# Nanobody designs against a Clostridiaceae putative Se/S carrier protein

The target is the putative Se/S carrier protein-like domain-containing protein from a Clostridiaceae bacterium.

Target sequence: MEYLIIVFDTTGFAMQAESFFKTKLIKYEIMPTPREISLSCGISIRLDSSNLDFLIECIRGNKIHVKDIFEAVGVGTSRKIKKLDIKIC

Starting nanobody, numbered sequentially along the chain: QVQLVESGGGLVQAGGSLRLSCAASGFSGPIYRAAWYRQAPGKEREWVAAIYEDGNRKKYADSVKGRFTISRDNAKNTVYLQMNSLKPEDTAVYYCYVLYRNVYWGQGTQVTVSA

This is the structural model for those sequences.
Amino acid sequence: MEYLIIVFDTTGFAMQAESFFKTKLIKYEIMPTPREISLSCGISIRLDSSNLDFLIECIRGNKIHVKDIFEAVGVGTSRKIKKLDIKIC
Amino acid sequence: QVQLVESGGGLVQAGGSLRLSCAASGFSGPIYRAAWYRQAPGKEREWVAAIYEDGNRKKYADSVKGRFTISRDNAKNTVYLQMNSLKPEDTAVYYCYVLYRNVYWGQGTQVTVSA
């Protein structure tokens, strides 16, 4: 199983992103920010991996303000989380 | 300076095969995700296939599954799309897409499949 975790500097940016995804009819889930990820607000958004190219387009177009993007692979205790080396600004 | 150069397009009869190449230069590390997109006249650009940095994660659009194979050669920093059993509906300009810290697009290569 593969999915994206979007983390934010502020709750305001997280809510803005949620509103944008809702308007675009993107399947998303609000989730607590994983404990492995520091220096971010406690609210994150989960997206299916198929949304990566769209997500990058939205960030580059200043539609949403994201701190970092992580990829999660696997399930349960086997889940591994990796920060994507992507230029956000 | 990053450059993406597509090649391998052309004219082919239905049922035929073509192999597209995307030569990438100017990257200082492994490409996280490479993909092929295509755009037919009057239509929106659509995703075709993707391959991730480990080379084992490959994804395909339903319209090409079983006919197209994406692969990569990290030594040559090149991404390939093997297109078999081509149909007239596959006629389009094919674009290479690379995600490495930023997004990069090639200029496209024309594929034309005649009936």

All structures and changes in binding described here come from computation, and none has been measured.

## 1. Y97T + R101W

With Y97T + R101W, predicted affinity falls sharply from that of the parent, the best design so far and here the starting nanobody. Both positions lie in CDR3. The parent's Tyr97 packs against and hydrogen-bonds to target Asp53, while its Arg101 rests on target Asp85 and pairs backbone to backbone with Lys87. The variant has no reliable modelled pose, so neither mutation can be singled out.

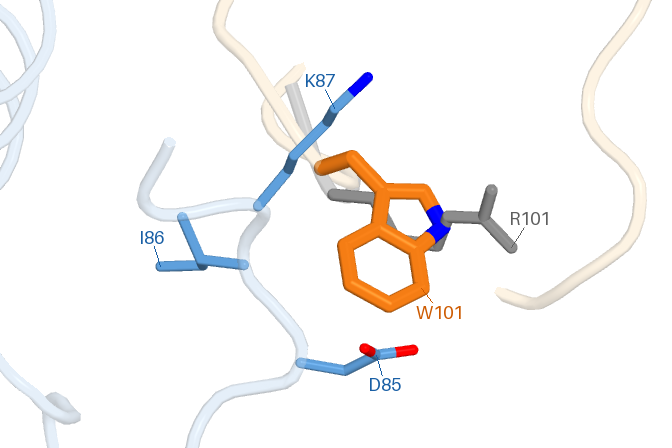
R101W laid onto the parent's pose near target Asp85, Ile86 and Lys87, with the old side chain gray, the new one orange and target residues blue. Each close-up shows one of several predicted models, with close polar atoms joined by dashes; some don't hold up in repeat predictions, and the text doesn't count them.

## 2. S28T + Y97K

S28T + Y97K gives much lower predicted affinity. Ser28, in CDR1, has no steady contact with the target, whereas Y97K removes the ring and hydroxyl that meet target Asp53. Lysine could in principle pair with that carboxylate, but no dependable pose emerges to show whether it does.

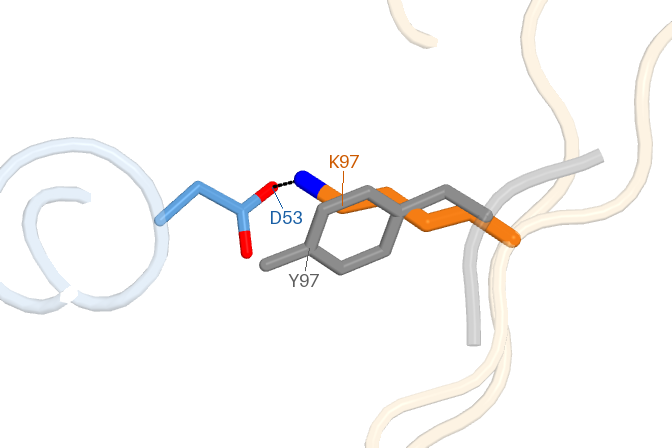
Y97K beside target Asp53.

## 3. L99I

L99I alone lowers predicted affinity greatly and leaves the binding mode uncertain. The parent's Leu99, in CDR3, lies against a hydrophobic patch formed by target Leu52, Ile56 and Ile86. Isoleucine is equally large but branches closer to the backbone, so shape may matter here as well as hydrophobicity.

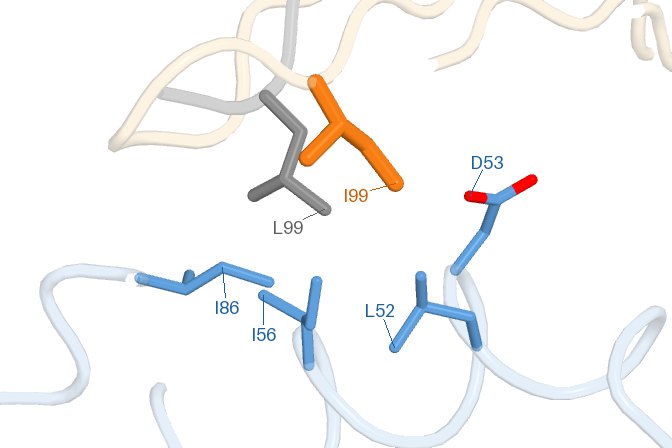
L99I with target Leu52, Asp53, Ile56 and Ile86.

## 4. G29R + Y97K

Predicted affinity is far lower for G29R + Y97K. Gly29 makes no lasting target contact, though arginine could restrict the CDR1 backbone, and the contacts of Tyr97 with target Asp53 are again given up. The complex is too uncertain to reveal which change matters.

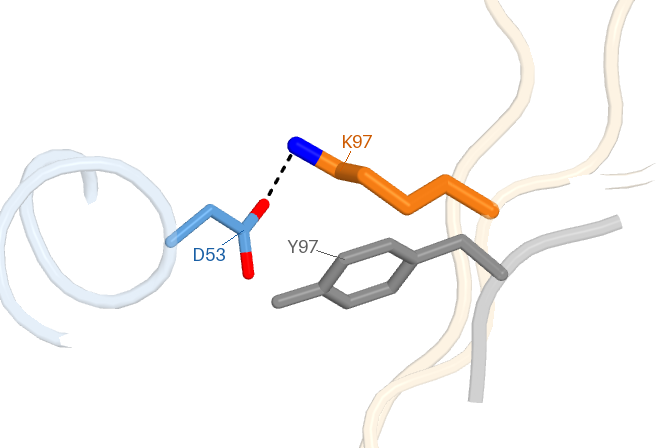
Y97K and target Asp53.

## 5. Y97K + N102D

With Y97K + N102D, predicted affinity rises greatly, and this design becomes the parent. Lys97 keeps the packing against target Asp53 and forms a salt bridge where tyrosine offered a hydrogen bond. Also in CDR3, Asp102 replaces the hydrogen bond from Asn102 to target Arg60 with a salt bridge and packing. Opposite charges on one target helix thus each receive a complementary partner.

Other binder contacts shift. Arg33 moves its salt bridge from target Asp53 to Glu71, and framework Tyr37 loses its hydrogen bond to Asp53. Tyr32 leaves Glu71 to pack on target Asp85 and hydrogen-bond to its backbone. Since Y97K also appears in designs 2 and 4, it may need Asp102 to be useful, but neither mutation is tested alone.

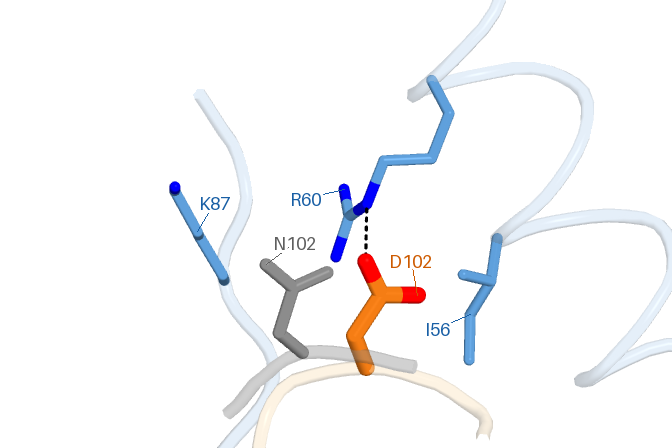
N102D with target Ile56, Arg60 and Lys87.

## 6. G55H + L99I

G55H + L99I brings a steep fall in predicted affinity. In CDR2, His55 reaches target Val73, where glycine had no steady contact. Ile99 packs on target Leu52 and Asp53, whereas Leu99 in this parent only grazes Leu52 and Ile56. Binder Arg33 gains contacts with target Ser49 and Leu52, but Tyr32 loses its hold on Asp85 and Arg57 its salt bridge to Glu71. The new packing apparently does not repay these losses. Design 3 makes L99I a suspect, without clearing G55H.

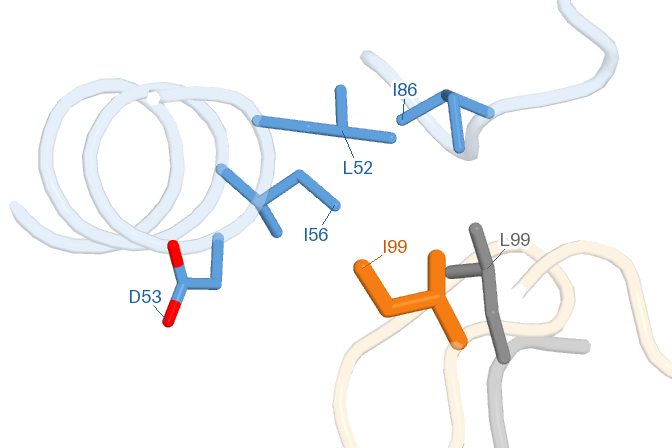
L99I among target Leu52, Asp53, Ile56 and Ile86.

## 7. D102E

D102E leaves predicted affinity essentially unchanged, and the parent is kept. The longer glutamate retains the salt bridge to target Arg60 and also reaches Lys87, pairing with it and packing against it. Packing on Arg60 is lost, as is the backbone hydrogen bond between binder Arg101 and Arg60. These exchanges seem to cancel, suggesting that either acidic side chain suits this basic site.

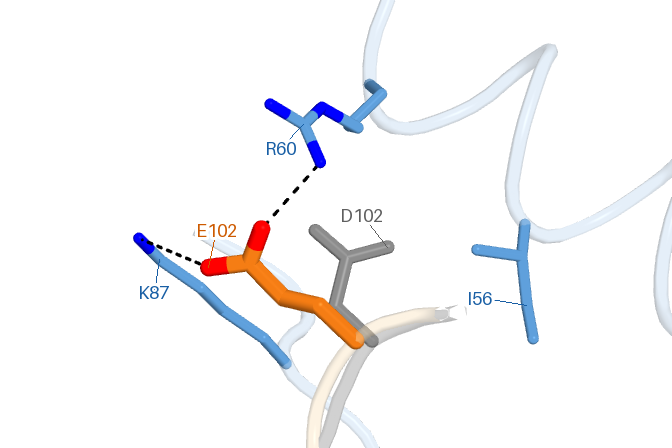
D102E near target Ile56, Arg60 and Lys87.

## 8. Y32L

Predicted affinity falls with Y32L. Tyr32, in CDR1, packs on target Asp85 and hydrogen-bonds to its backbone. Leucine rests on target Leu84 but has no polar group to supply that bond. Binder Arg33 picks up hydrogen bonds to target Ser49 and packing on Leu52, which apparently do not replace the tyrosine's grip on the loop.

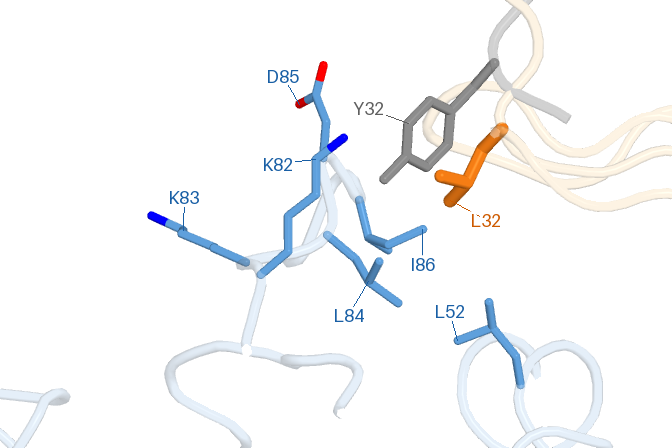
Y32L with target Leu52 and the stretch from Lys82 to Ile86.

## 9. R33S

R33S has much lower predicted affinity than the parent. Arg33, in CDR1, forms a salt bridge with Glu71 on a target strand. Serine lacks both the charge and the reach for this, a likely cause, although the variant cannot be placed on the target with confidence.

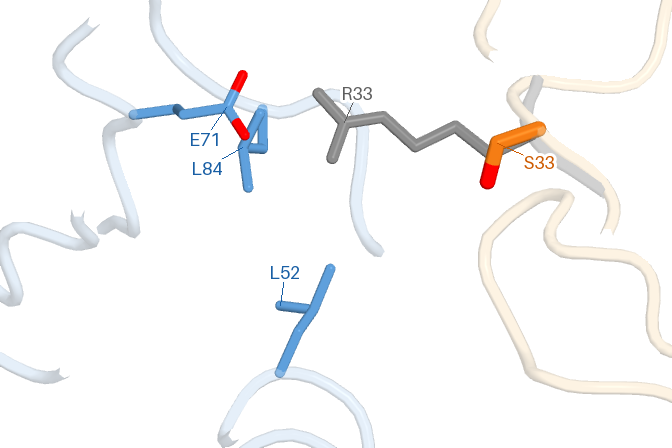
R33S laid onto the parent's pose, with target Leu52, Glu71 and Leu84.

## 10. D102S

On introducing D102S, predicted affinity drops steeply and no trustworthy pose remains. The parent's Asp102 packs against target Arg60 and pairs with its charge. Serine can hydrogen-bond but is neutral, so the contrast with D102E points to a need for the carboxylate.

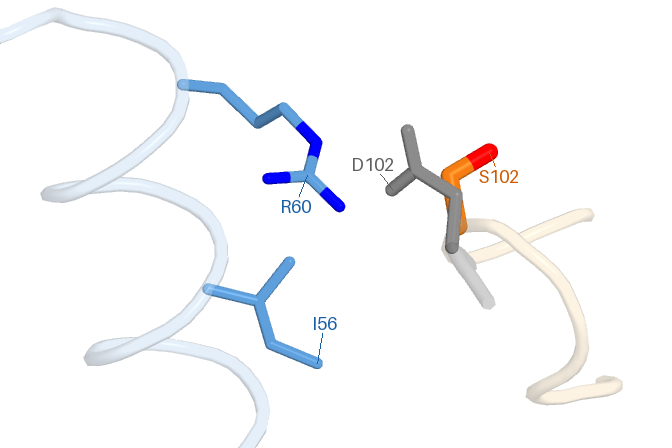
D102S placed on the parent's pose beside target Ile56 and Arg60.

## 11. D102G

D102G also makes predicted affinity far lower, with the complex poorly defined. Glycine removes the side chain that meets target Arg60 and may loosen CDR3. Given that serine fares poorly too while glutamate is tolerated, loss of negative charge is the simplest shared explanation.

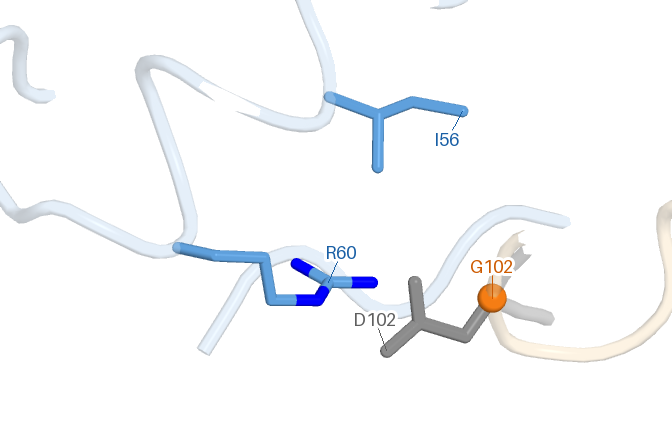
D102G overlaid on the parent's pose near target Ile56 and Arg60.

## 12. V103I

Predicted affinity is higher with V103I, which is carried forward in the new parent. Val103, in CDR3, only brushes target Asp53 and Ile56, whereas isoleucine packs against both. Its extra carbon probably fills a small gap against the helix while preserving valine's branching next to the backbone.

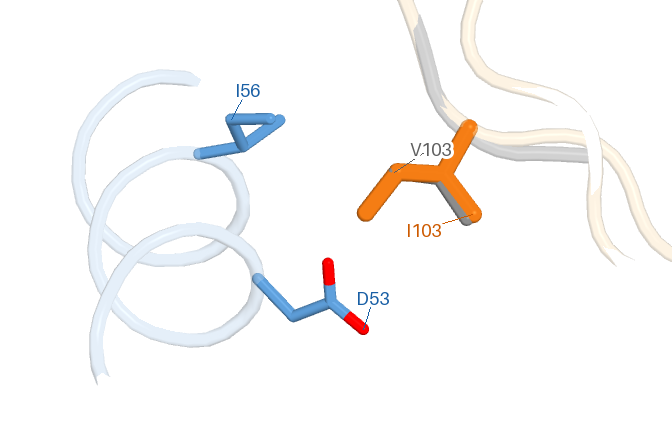
V103I with target Asp53 and Ile56.

## 13. Y52K + R101W

Y52K + R101W causes a large fall in predicted affinity. Tyr52, in CDR2, makes only glancing contact with target Glu2 and Glu71. Arg101 is far more engaged, with a salt bridge to target Asp85, packing on Lys87 and backbone hydrogen bonds involving Arg60 and Lys87. Tryptophan cannot make the salt bridge, a plausible cost, but with paired mutations and no reliable pose the cause stays open.

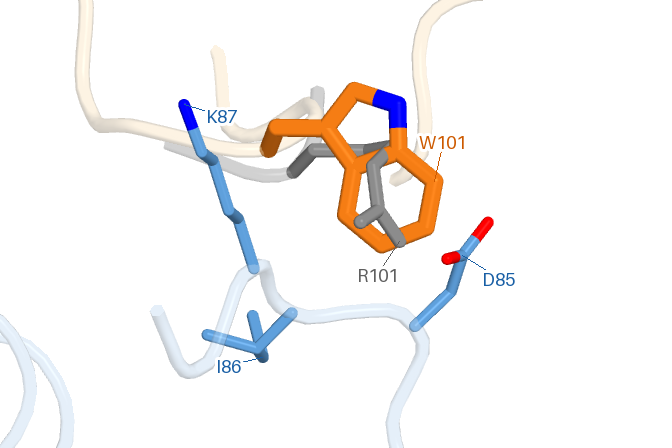
R101W laid onto the parent's pose, with target Asp85, Ile86 and Lys87.

## 14. R57L

R57L lowers predicted affinity. From CDR2, Arg57 packs on target Glu2 and forms salt bridges with Glu2 and Glu71. Leucine keeps no steady target contact, consistent with a short, nonpolar side chain having little to offer these acidic strand residues.

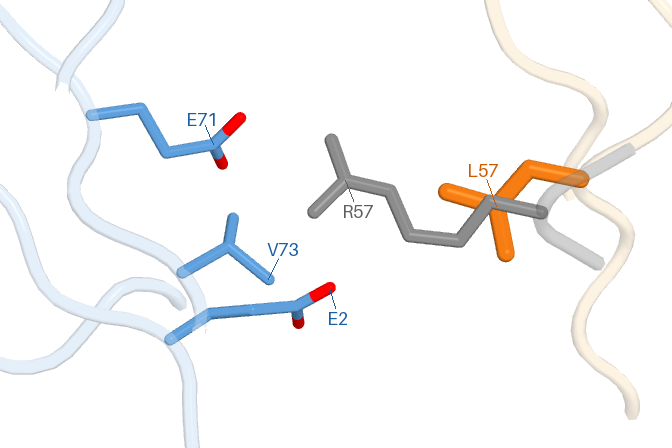
R57L near target Glu2, Glu71 and Val73.

## 15. Y32L + R101Y

For Y32L + R101Y, predicted affinity is much lower. Leu32 only skims target Asp85 and Ile86, without the tyrosine's packing on Leu84 and Asp85 or its hydrogen bond. Tyr101 packs on target Ile86 and Lys87 and keeps the backbone pairing with Lys87, but loses the Asp85 salt bridge and the hydrogen bond to Arg60. Binder Asp102 also stops packing on Arg60, while Arg33 gains packing on target Leu52. Both mutations withdraw a polar partner from Asp85, which may explain the size of the fall.

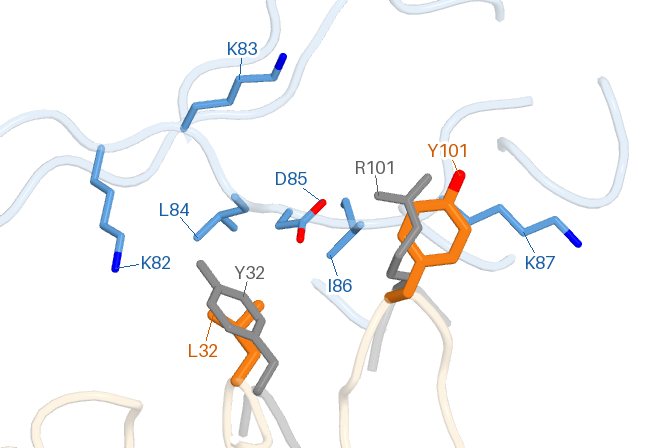
Y32L + R101Y along the target stretch from Lys82 to Lys87.

## 16. R101Y

With R101Y as the only mutation, predicted affinity falls sharply and the pose is uncertain. Changing position 101 is therefore costly even with Tyr32 intact. An aromatic ring probably cannot substitute for the flexible, positive side chain that pairs with target Asp85, a reading that also fits both designs containing R101W.

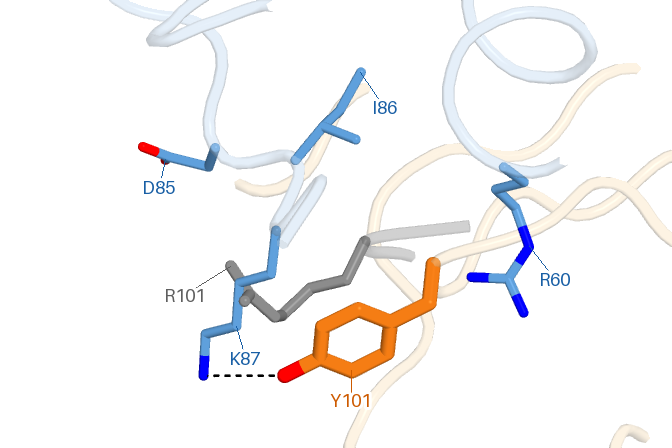
R101Y with target Arg60, Asp85, Ile86 and Lys87.

## 17. E53S

E53S sends predicted affinity far below the parent's. Binder Glu53, in CDR2, forms a salt bridge with target Lys82 while sitting close to the like-charged Glu71. Serine removes that potential repulsion but scarcely reaches Lys82. Binder Tyr32 gains a hydrogen bond to Glu71 and loses packing on Asp85, and Arg101 shifts its packing from Lys87 to Asp85. The salt bridge appears to be worth much more than relief from the nearby negative charge.

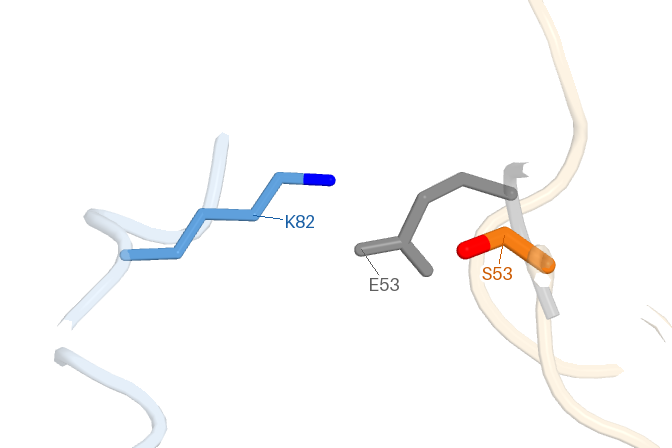
E53S beside target Lys82.

## 18. Y52N + K97H

Y52N + K97H yields lower predicted affinity. Asn52 loses the tyrosine's faint contact with target Glu2 and Glu71. His97 hydrogen-bonds to target Asp53 but, being shorter and mostly neutral, lacks the salt bridge and packing of Lys97. Binder Glu53 no longer lies close to Glu71. The lost charge pair is a plausible cause, though Y52N may contribute.

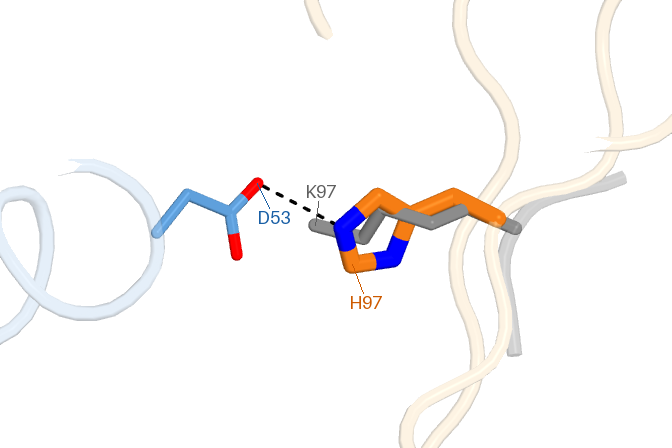
K97H beside target Asp53.

## Final design

The best overall is design 12, which carries Y97K + N102D + V103I. Its predicted affinity is much higher than that of the starting nanobody, and its interface is modelled with moderate confidence.

Final sequence: QVQLVESGGGLVQAGGSLRLSCAASGFSGPIYRAAWYRQAPGKEREWVAAIYEDGNRKKYADSVKGRFTISRDNAKNTVYLQMNSLKPEDTAVYYCKVLYRDIYWGQGTQVTVSA

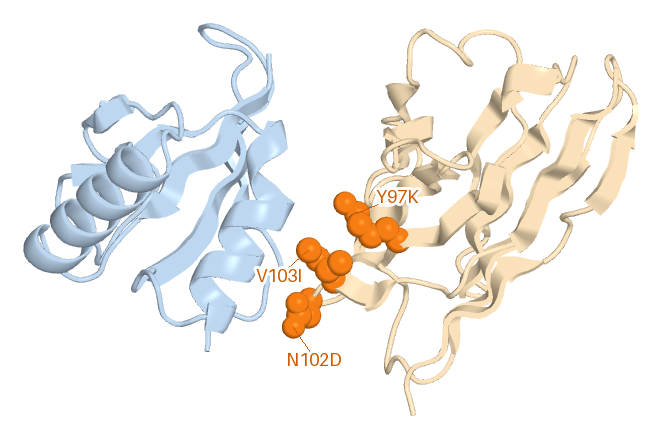
The whole final complex, with the target pale blue, the binder pale orange and side chains that differ from the start as orange spheres.

## What the predictions favor

Against this target, the predictions favor matched charges supported by close packing. At the target helix, they favor binder Lys97 opposite Asp53 together with aspartate or glutamate at 102 opposite Arg60, and Ile103 against Asp53 and Ile56. At the target loop, binder Arg101 supplies a positive partner for Asp85 and backbone pairing with Lys87, while Tyr32 provides packing and a hydrogen bond to the Asp85 backbone. On the target strands, Glu2 and Glu71 suit the long, basic side chains of binder Arg33 and Arg57, and Lys82 suits binder Glu53. Binder Lys59 also pairs with Glu2, but is never varied.

The predictions disfavor small neutral residues at binder positions 33, 53 and 102, leucine at 32 or 57, and aromatic rings at 101. They also favor keeping Leu99 over isoleucine, although its light contacts in the later parents do not fully explain why. In these models, new packing does not make up for a lost salt bridge.